Scientist: This site mixes exposed hydrophobic side chains with carboxylates and a loop of small residues, so a binder must cover greasy surface while satisfying the polar groups beside it. The target is a DUF2513 domain-containing protein from Pseudomonas: MKRNWNYIKALLEQVEQANRKGILQEHALNVALGHDIHDPAKKEQATHALQLIVKEAFVESTVDASGVETLISLTWRGHDLLDDMRANVARYEFKHFH

The starting binder is an antibody Fv: VH: QVQLQESGPGLVKPSETLSLTCTVSGFLSSWYAHHWVRQAPGKGLEWLGVITVTGRTYYNTPFTSRLTISVDTSKNQFSLKLSSVTAADTAVYYCARVEDLVLAHWGQGTLVTVSS VL: EIVLTQSPDFQSVTPKEKVTITCRASQSVGDYLHWYQQKPDQSPKLLIKHVSQSQSGIPSRFSGSGSGTDFTLTINSLEAEDAATYYCQQMDEPPPTFGQGTKLEIK

Structure prediction before any mutation:
């Protein structure tokens, strides 16, 4: 599955805006999806984006006893990626004919 | 309308590996964390472990050396492997899905008997 | 690891009576205390989540209460189909743990 840069950016922005408690993974995904919350293919892409930002250490996270992640903060790498995405919008837009 | 279904061999020999699969019907099995829980005949519920949305795994302490939980997202399947089994591992094995930070949906369970 | 102790272990009850099951945690679990019902030869079924929130489809005779370390499941007018084993579970601190269970039988 290809990286969805729009969901990656939206998730990083949700973490940036979170207070000291962070943001639950499900809430961050719901906000990133918005109206797409009812589209299974879009939900799968957003989940993939979440997996990437956690596995690649763009965010710090904790896991509770239920197995649900709370995204605590952006790492230095996460800030750098988000800054680059804001500076280079065309590079990260996921719209094209391939 | 999520449905979870455990499957695997009902009989496993001592010292071998118990291998089970939980198949999740419906959309977005990758959206939710999944747990494995077992129940020895006539006994209570025992938590085994969890796999998170990001693929992290956490195991109950007695099982950390023997238990592996994995996911195949293309098949909507979660797997459990428990190595070096003994008669004490005879139980009904359940998979369960987290919603609202609680085990909201359970499979029907599958009995695994460890016997020669 | 948080130990959950249920009381009683077993109770034989008459239909239409009020039944109270307690769950005591070895330390505070906040609101992360849940109740499951398990009928014979069936899987557990979520009954009450987060102390007092009824799962969709659960009869109104079931209610949960408590806080901190002391929690209660109440069946206000027992029915014959309520014969089952009831488990509390905490999800506040890893690992998740269950109470030992309370078996209810009908007289």
């Amino acid at each position: 599955m290809k990286r969805n840069w729009n969901y990656i950016k939206a998730l990083l922005e949700q973490v940036e805006q979170a207070n000291r408690k962070g943001i639950l993974q499900e809430h961050a995904l719901n906000v990133a999806l918005g109206h797409d919350i009812h589209d299974p293919a879009k939900k799968e892409q957003a989940t993939h984006a979440l997996q990437l930002i956690v596995k690649e250490a763009f965010v710090e996270s904790t896991v509770d006893a239920s197995g649900v992640e709370t995204l605590i903060s952006l790492t230095w790498r996460g800030h750098d990626l988000l800054d680059d995405m804001r500076a280079n919008v065309a590079r990260y837009e996921f719209k094209h004919f391939h | 309308q999520v449905q979870l279904q455990e499957s695997g061999p009902g009989l496993v020999k001592p010292s071998e590996t118990l291998s089970l699969t939980c198949t999740v019907s419906g959309f977005l099995s990758s959206w939710y964390a999944h747990h494995w829980v077992r129940q020895a005949p006539g006994k209570g519920l025992e938590w085994l472990g969890v796999i998170t949305v990001t693929g992290r795994t956490y195991y109950n302490t007695p099982f950390t050396s023997r238990l592996t939980i994995s996911v195949d997202t293309s098949k909507n399947q979660f797997s459990l492997k428990l190595s070096s089994v003994t008669a004490a591992d005879t139980a009904v094995y359940y998979c369960a899905r987290v919603e609202d930070l609680v085990l909201a949906h359970w499979g029907q369970g599958t009995l695994v008997t460890v016997s020669s | 690891e948080i130990v959950l102790t249920q009381s009683p272990d077993f109770q034989s009850v008459t239909p239409k009576e009020k039944v109270t099951i307690t769950c005591r945690a070895s330390q505070s679990v906040g609101d992360y205390l849940h109740w499951y019902q398990q009928k014979p030869d069936q899987s557990p079924k979520l009954l009450i989540k987060h102390v007092s929130q009824s799962q969709s489809g659960i009869p109104s005779r079931f209610s949960g209460s408590g806080s901190g370390t002391d929690f209660t499941l109440t069946i206000n007018s027992l029915e014959a189909e309520d014969a089952a084993t009831y488990y509390c579970q905490q999800m506040d601190e890893p690992p998740p743990t269950f109470g030992q269970g309370t078996k209810l039988e009908i007289k």

Colleague: The structures are predictions, and every verdict on binding is computed from them, not measured. H: and L: mark the binder's heavy and light chains, each numbered sequentially; residues without a prefix are the target's.

Scientist: The first step combines H:Ser30 to Ala, H:Thr52 to Ile and H:Tyr58 to Ala. The serine grazes Thr47, the threonine meets Val63 and Gly67, and the tyrosine rests on Val63.

Colleague: By the model, that variant is far less likely to bind. It has no reliable placement. Disturbed packing around Val63 is plausible, but no single substitution can be blamed.

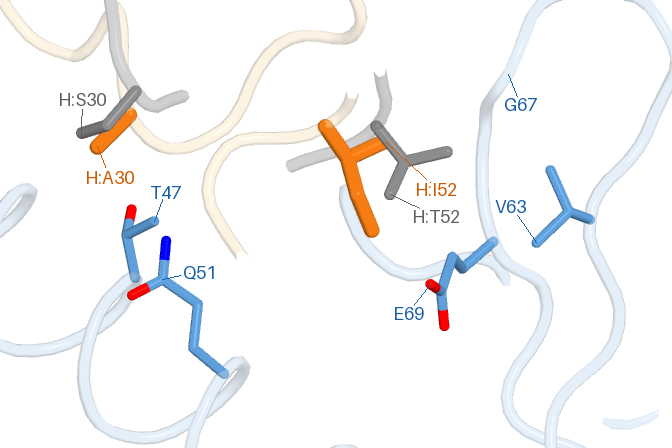
H:Thr52 to Ile and H:Ser30 to Ala, overlaid on the earlier pose near Thr47, Val63 and Gly67, with old side chains gray, new ones orange and target residues blue. Dashes in these pictures mark polar contacts in a single prediction; a bond that most other predictions lack is treated as absent in the text.

Scientist: What about H:Phe27 to Trp? The phenylalanine lies against Pro40.

Colleague: The predicted chance of binding is about the same. Tryptophan also lies on Pro40, so the larger ring apparently adds little.

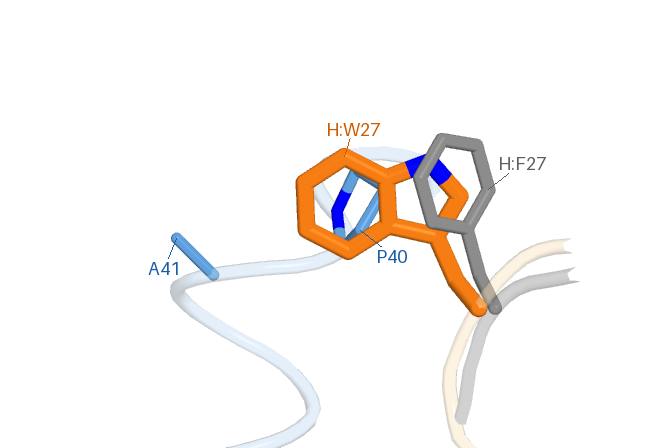
H:Phe27 to Trp beside Pro40 and Ala41.

Scientist: Next come H:Val53 to Phe, H:Thr54 to Ser and H:Leu101 to Met. The valine touches Gln25, and its backbone hydrogen-bonds to Gln51. The threonine meets Gln51 and Val54 and hydrogen-bonds to Glu69, while the leucine covers Val68.

Colleague: The model finds binding about as likely, so the start remains the incumbent, our best design so far. Phenylalanine adds Leu50, Val54 and Glu69, and methionine adds Leu24. Serine keeps the hydrogen bond but packs less. With contacts also shifting elsewhere, gains and losses may cancel.

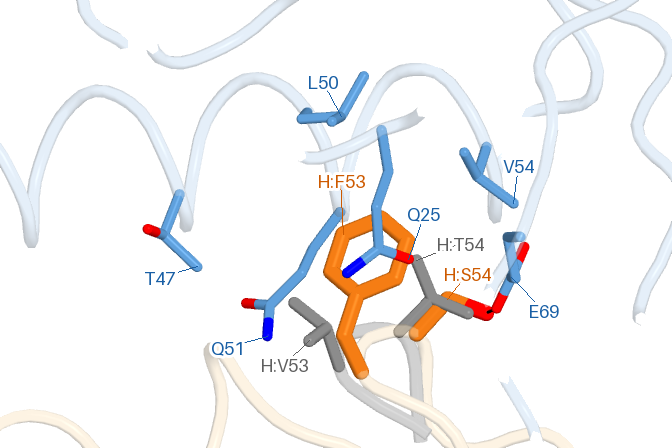
H:Val53 to Phe and H:Thr54 to Ser among Gln25, Leu50, Gln51, Val54 and Glu69.

Scientist: And H:Arg56 to Lys? The arginine hydrogen-bonds to Ser61 and forms a salt bridge with Glu69.

Colleague: This one is more likely to bind, by the model, and becomes the incumbent. Lysine keeps both interactions and also packs against Glu69. Its compact charged tip may fit better than arginine's broad one.

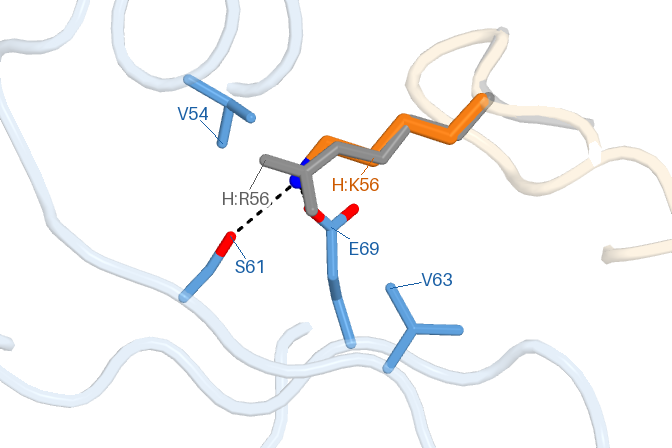
H:Arg56 to Lys with Ser61 and Glu69.

Scientist: Now take H:Val53 to Trp, H:Thr54 to Tyr and H:Lys56 to Asn. Together, the old residues contact Gln25, Leu50, Gln51, Val54, Ser61 and Glu69.

Colleague: Binding becomes far less likely in the prediction, and no dependable complex emerges. Two bulky rings may crowd the target's helix just as Glu69 loses its charged partner.

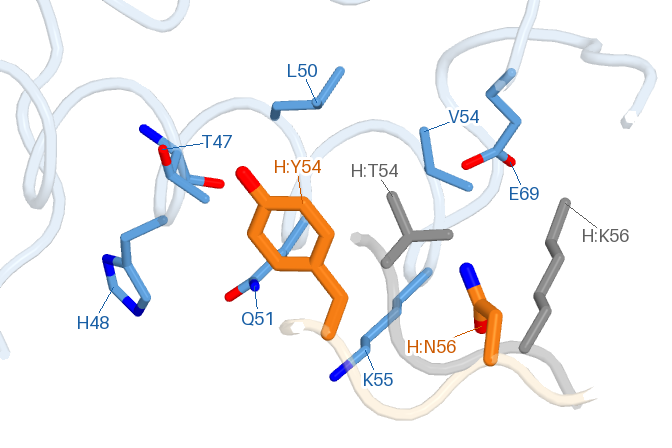
H:Thr54 to Tyr and H:Lys56 to Asn, overlaid on the earlier pose near Gln51, Val54 and Glu69.

Scientist: How about H:Val98 to Gly, H:Leu101 to Phe and L:Pro94 to Gly? Those positions sit against Ser66, Val68 and Ala65, respectively.

Colleague: The model makes this much less likely to bind and leaves its position uncertain. The glycines remove packing surface and may loosen the binder's loops, though the phenylalanine could also contribute.

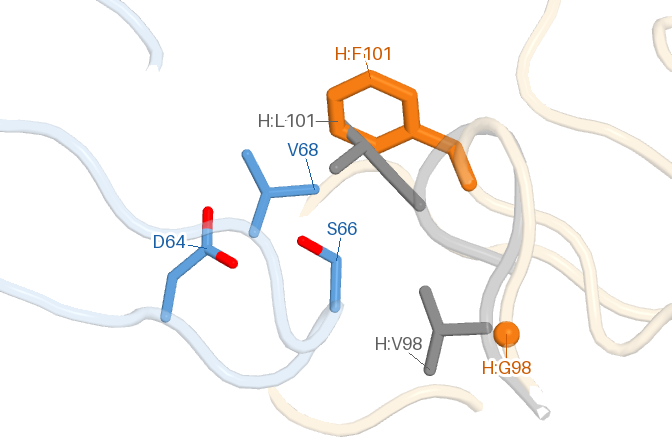
H:Leu101 to Phe and H:Val98 to Gly near Asp64, Ser66 and Val68.

Scientist: What does H:Ala33 to Pro do, where alanine touches Gly67?

Colleague: It leaves the modelled likelihood of binding essentially unchanged. Proline reaches Val68 as well as Gly67, without evident benefit.

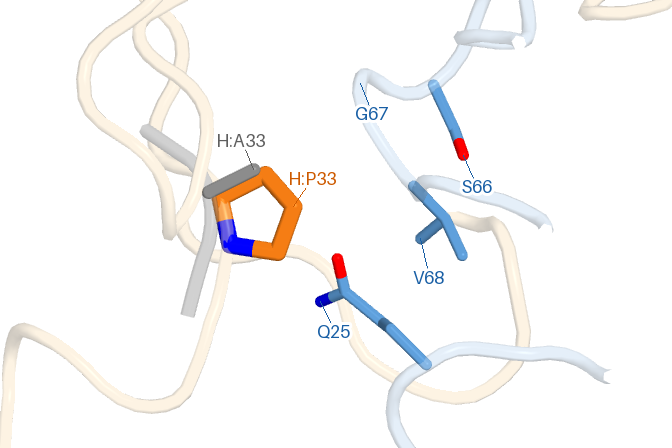
H:Ala33 to Pro beside Gly67 and Val68.

Scientist: And H:Leu101 to Pro, replacing the side chain on Val68?

Colleague: That design is less likely to bind, by the model. Proline loses Val68 and only brushes Ser66, suggesting that this position needs more reach.

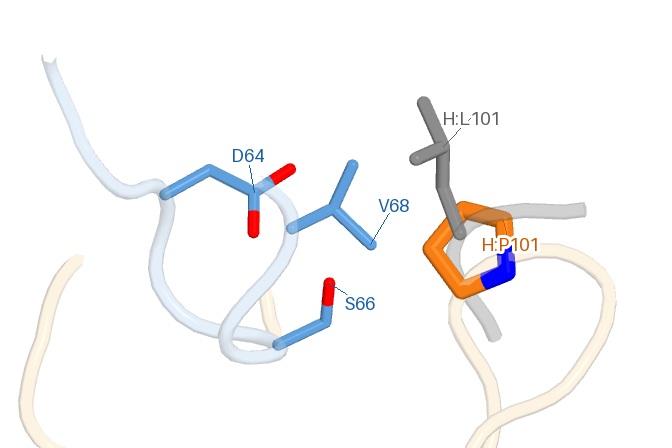
H:Leu101 to Pro near Ser66 and Val68.

Scientist: This step joins H:Ala33 to Val, H:Val53 to Met and H:Tyr58 to Phe. The originals lean on Gly67, Gln25 and Val63, respectively.

Colleague: Binding is predicted to be about as likely as before. Methionine extends to Leu29, Thr47 and Leu50, and the other two keep their partners. The tyrosine's hydroxyl seems dispensable, at least in this combination.

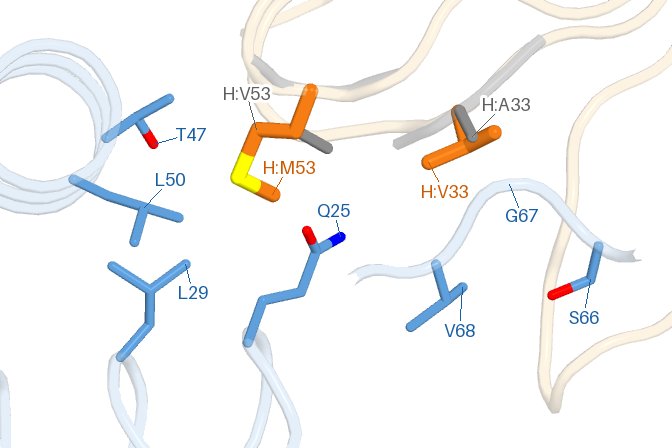
H:Val53 to Met and H:Ala33 to Val with Gln25, Leu29, Thr47, Leu50 and Gly67.

Scientist: Back at the ring on Pro40, what of H:Phe27 to Tyr?

Colleague: The model sees no real difference. Tyrosine leaves Pro40 and just skims Lys43, so the Pro40 contact probably contributes little.

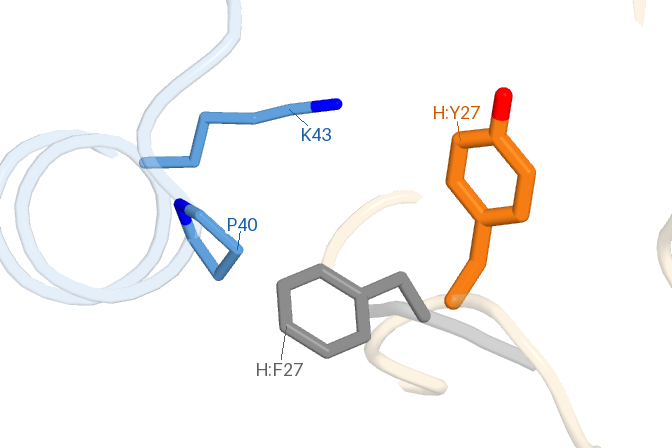
H:Phe27 to Tyr near Pro40 and Lys43.

Scientist: Then H:Thr54 to Asn? The threonine nestles among Leu50, Gln51, Val54 and Glu69, hydrogen-bonding to that glutamate.

Colleague: By the model, it is far less likely to bind. Asparagine retains the hydrogen bond but packs only against Val54. Nearby, H:Thr52 loses Val63 and H:Lys56 loses its bond to Ser61. Since serine is tolerated in an earlier combination, I suspect the longer amide fits poorly and unsettles its neighbours.

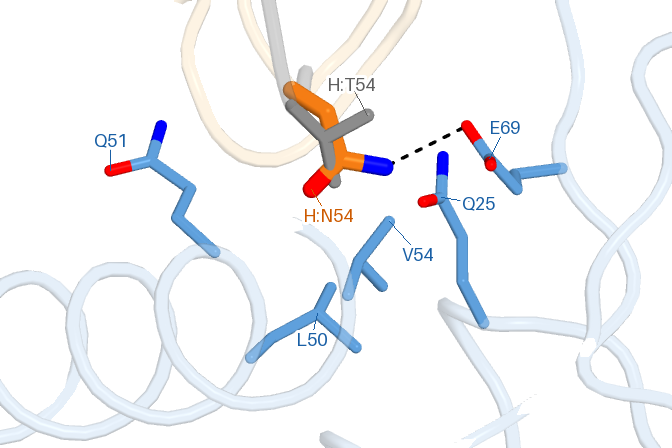
H:Thr54 to Asn among Leu50, Gln51, Val54 and Glu69.

Scientist: Consider H:Leu28 to Tyr, H:Val50 to Leu and H:Lys56 to Asn. The leucine lies along Lys43 and Glu44, the valine grazes Ser66 and Gly67, and the lysine engages Ser61 and Glu69.

Colleague: The computed likelihood of binding falls. H:Tyr28 keeps only Glu44, H:Leu50 settles on Gly67, and H:Asn56 gives up both the salt bridge and the hydrogen bond. That polar loss is a plausible cause, though it isn't isolated.

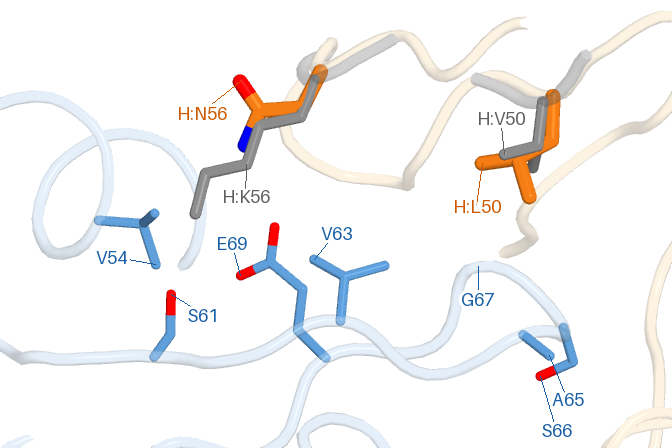
H:Lys56 to Asn and H:Val50 to Leu with Ser61, Ser66, Gly67 and Glu69.

Scientist: What happens with H:Phe27 to Trp, H:Thr54 to Tyr and L:Glu93 to Lys? The phenylalanine meets Pro40, the threonine sits between the helix and Glu69, and the glutamate scarcely reaches Ala65.

Colleague: The variant is far less likely to bind, according to the model, which cannot place it with confidence. H:Trp27 is neutral alone, so suspicion falls on the other two. Crowding by H:Tyr54 would fit both steps containing it.

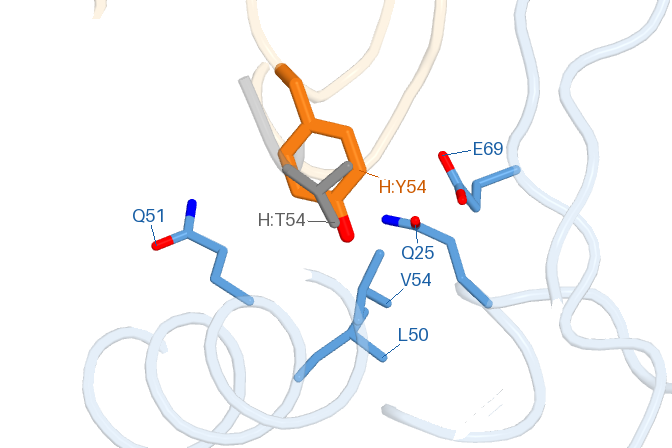
H:Thr54 to Tyr near Leu50, Gln51, Val54 and Glu69.

Scientist: And L:Pro94 to Arg? The proline rests against Ala65.

Colleague: The model rates it more likely to bind, so it joins H:Lys56 in the incumbent. Arginine keeps Ala65 and hydrogen-bonds to the backbone of Val63 and Asp64. L:Met91 also gains Ala65, while H:Thr52 loses Val63. The benefit probably comes from donating hydrogen bonds to backbone carbonyls, which proline cannot do.

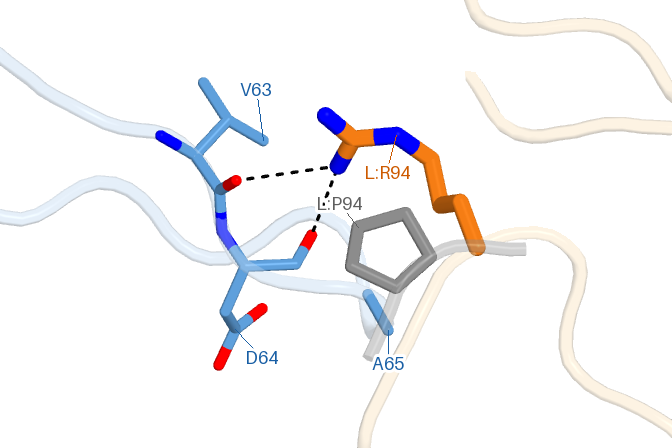
L:Pro94 to Arg with Val63, Asp64 and Ala65.

Scientist: Next are H:Gly55 to Leu, H:Leu101 to Lys and L:Tyr32 to Ala. Of the old residues, only the leucine has a steady partner, Val68.

Colleague: Together they make binding more likely, by the model, and all three enter the incumbent. H:Leu55 takes over packing against Gln51 from H:Thr54. H:Lys101 still covers Val68 and adds a salt bridge to Asp64, while L:Ala32 makes no lasting target contact. Lysine's hydrocarbon stem and charged tip seem suited to a valine beside an aspartate, but the credit belongs to the set.

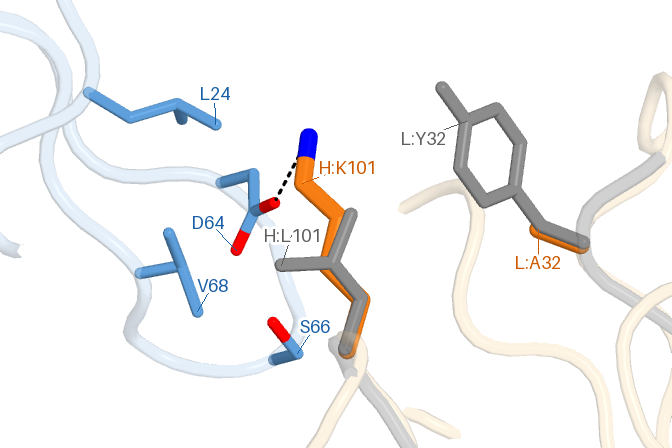
H:Leu101 to Lys and L:Tyr32 to Ala near Asp64 and Val68.

Scientist: With that lysine on Asp64 and Val68, what does H:Lys101 to His do?

Colleague: The two are about equally likely to bind in the prediction, so lysine stays. Histidine hydrogen-bonds to Asp64 and keeps Val68, while H:Phe27 loses Pro40. A polar partner for Asp64 may suffice without a full charge.

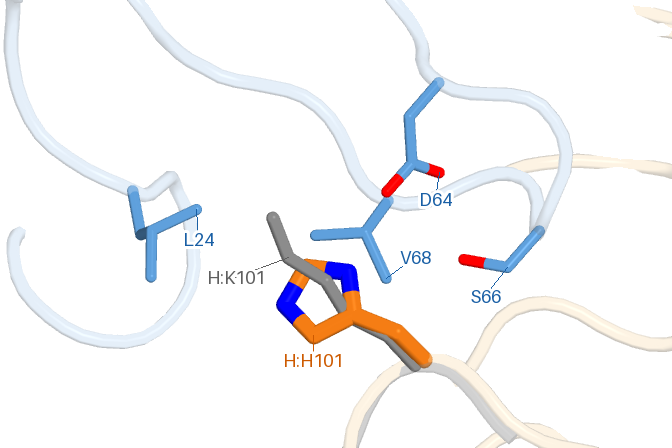
H:Lys101 to His beside Asp64 and Val68.

Scientist: And H:Val50 to Thr, where valine lightly touches Ser66 and Gly67?

Colleague: The modelled prospect of binding holds level, and valine stays. The similarly shaped threonine makes the same faint contacts, and L:Met91 loses Ala65. The hydroxyl apparently finds no target partner.

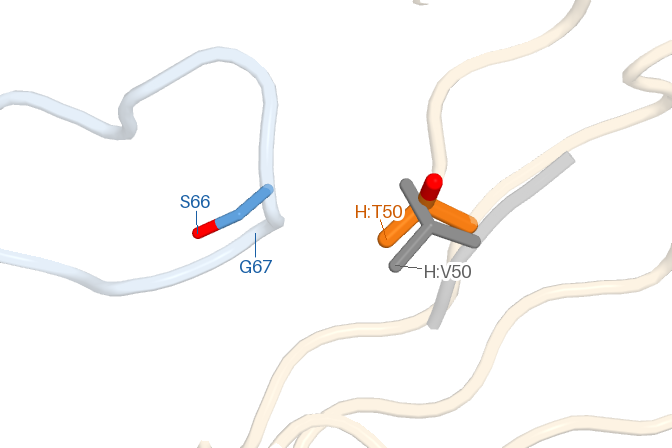
H:Val50 to Thr near Ser66 and Gly67.

Scientist: Which design ranks highest overall?

Colleague: The one carrying H:Leu55, H:Lys56, H:Lys101, L:Ala32 and L:Arg94, which the model finds far more likely to bind than the start: VH: QVQLQESGPGLVKPSETLSLTCTVSGFLSSWYAHHWVRQAPGKGLEWLGVITVTLKTYYNTPFTSRLTISVDTSKNQFSLKLSSVTAADTAVYYCARVEDKVLAHWGQGTLVTVSS VL: EIVLTQSPDFQSVTPKEKVTITCRASQSVGDALHWYQQKPDQSPKLLIKHVSQSQSGIPSRFSGSGSGTDFTLTINSLEAEDAATYYCQQMDERPPTFGQGTKLEIK

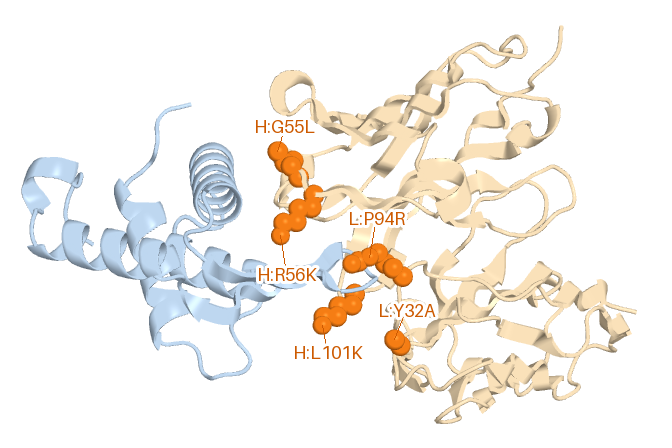
The whole final complex, with the target pale blue, the binder pale orange and side chains that differ from the start as orange spheres.

Scientist: So what does this target want from a binder?

Colleague: The predictions favor side chains that combine packing with polar bonds along the stretch from Ser61 to Glu69. That means lysine at H:56 for Ser61 and Glu69, arginine at L:94 for the Val63 and Asp64 backbone, and probably lysine or histidine at H:101 to span Asp64 and Val68. They also favor a small hydroxyl residue at H:54, between the helix and Glu69.

In the modelled complex, H:Trp31 covers Leu29, Leu33 and Ile37, and H:His35 bonds to the Ser66 backbone, though neither is varied. Other aromatic rings at H:27 and extra packing at H:33 or H:53 bring no evident gain. The predictions argue against asparagine at H:54 and proline at H:101. Less certainly, because these substitutions come in groups, they disfavor tyrosine at H:54, losing the charge at H:56, and stripping side chains that cover Val63, Ala65 and Ser66.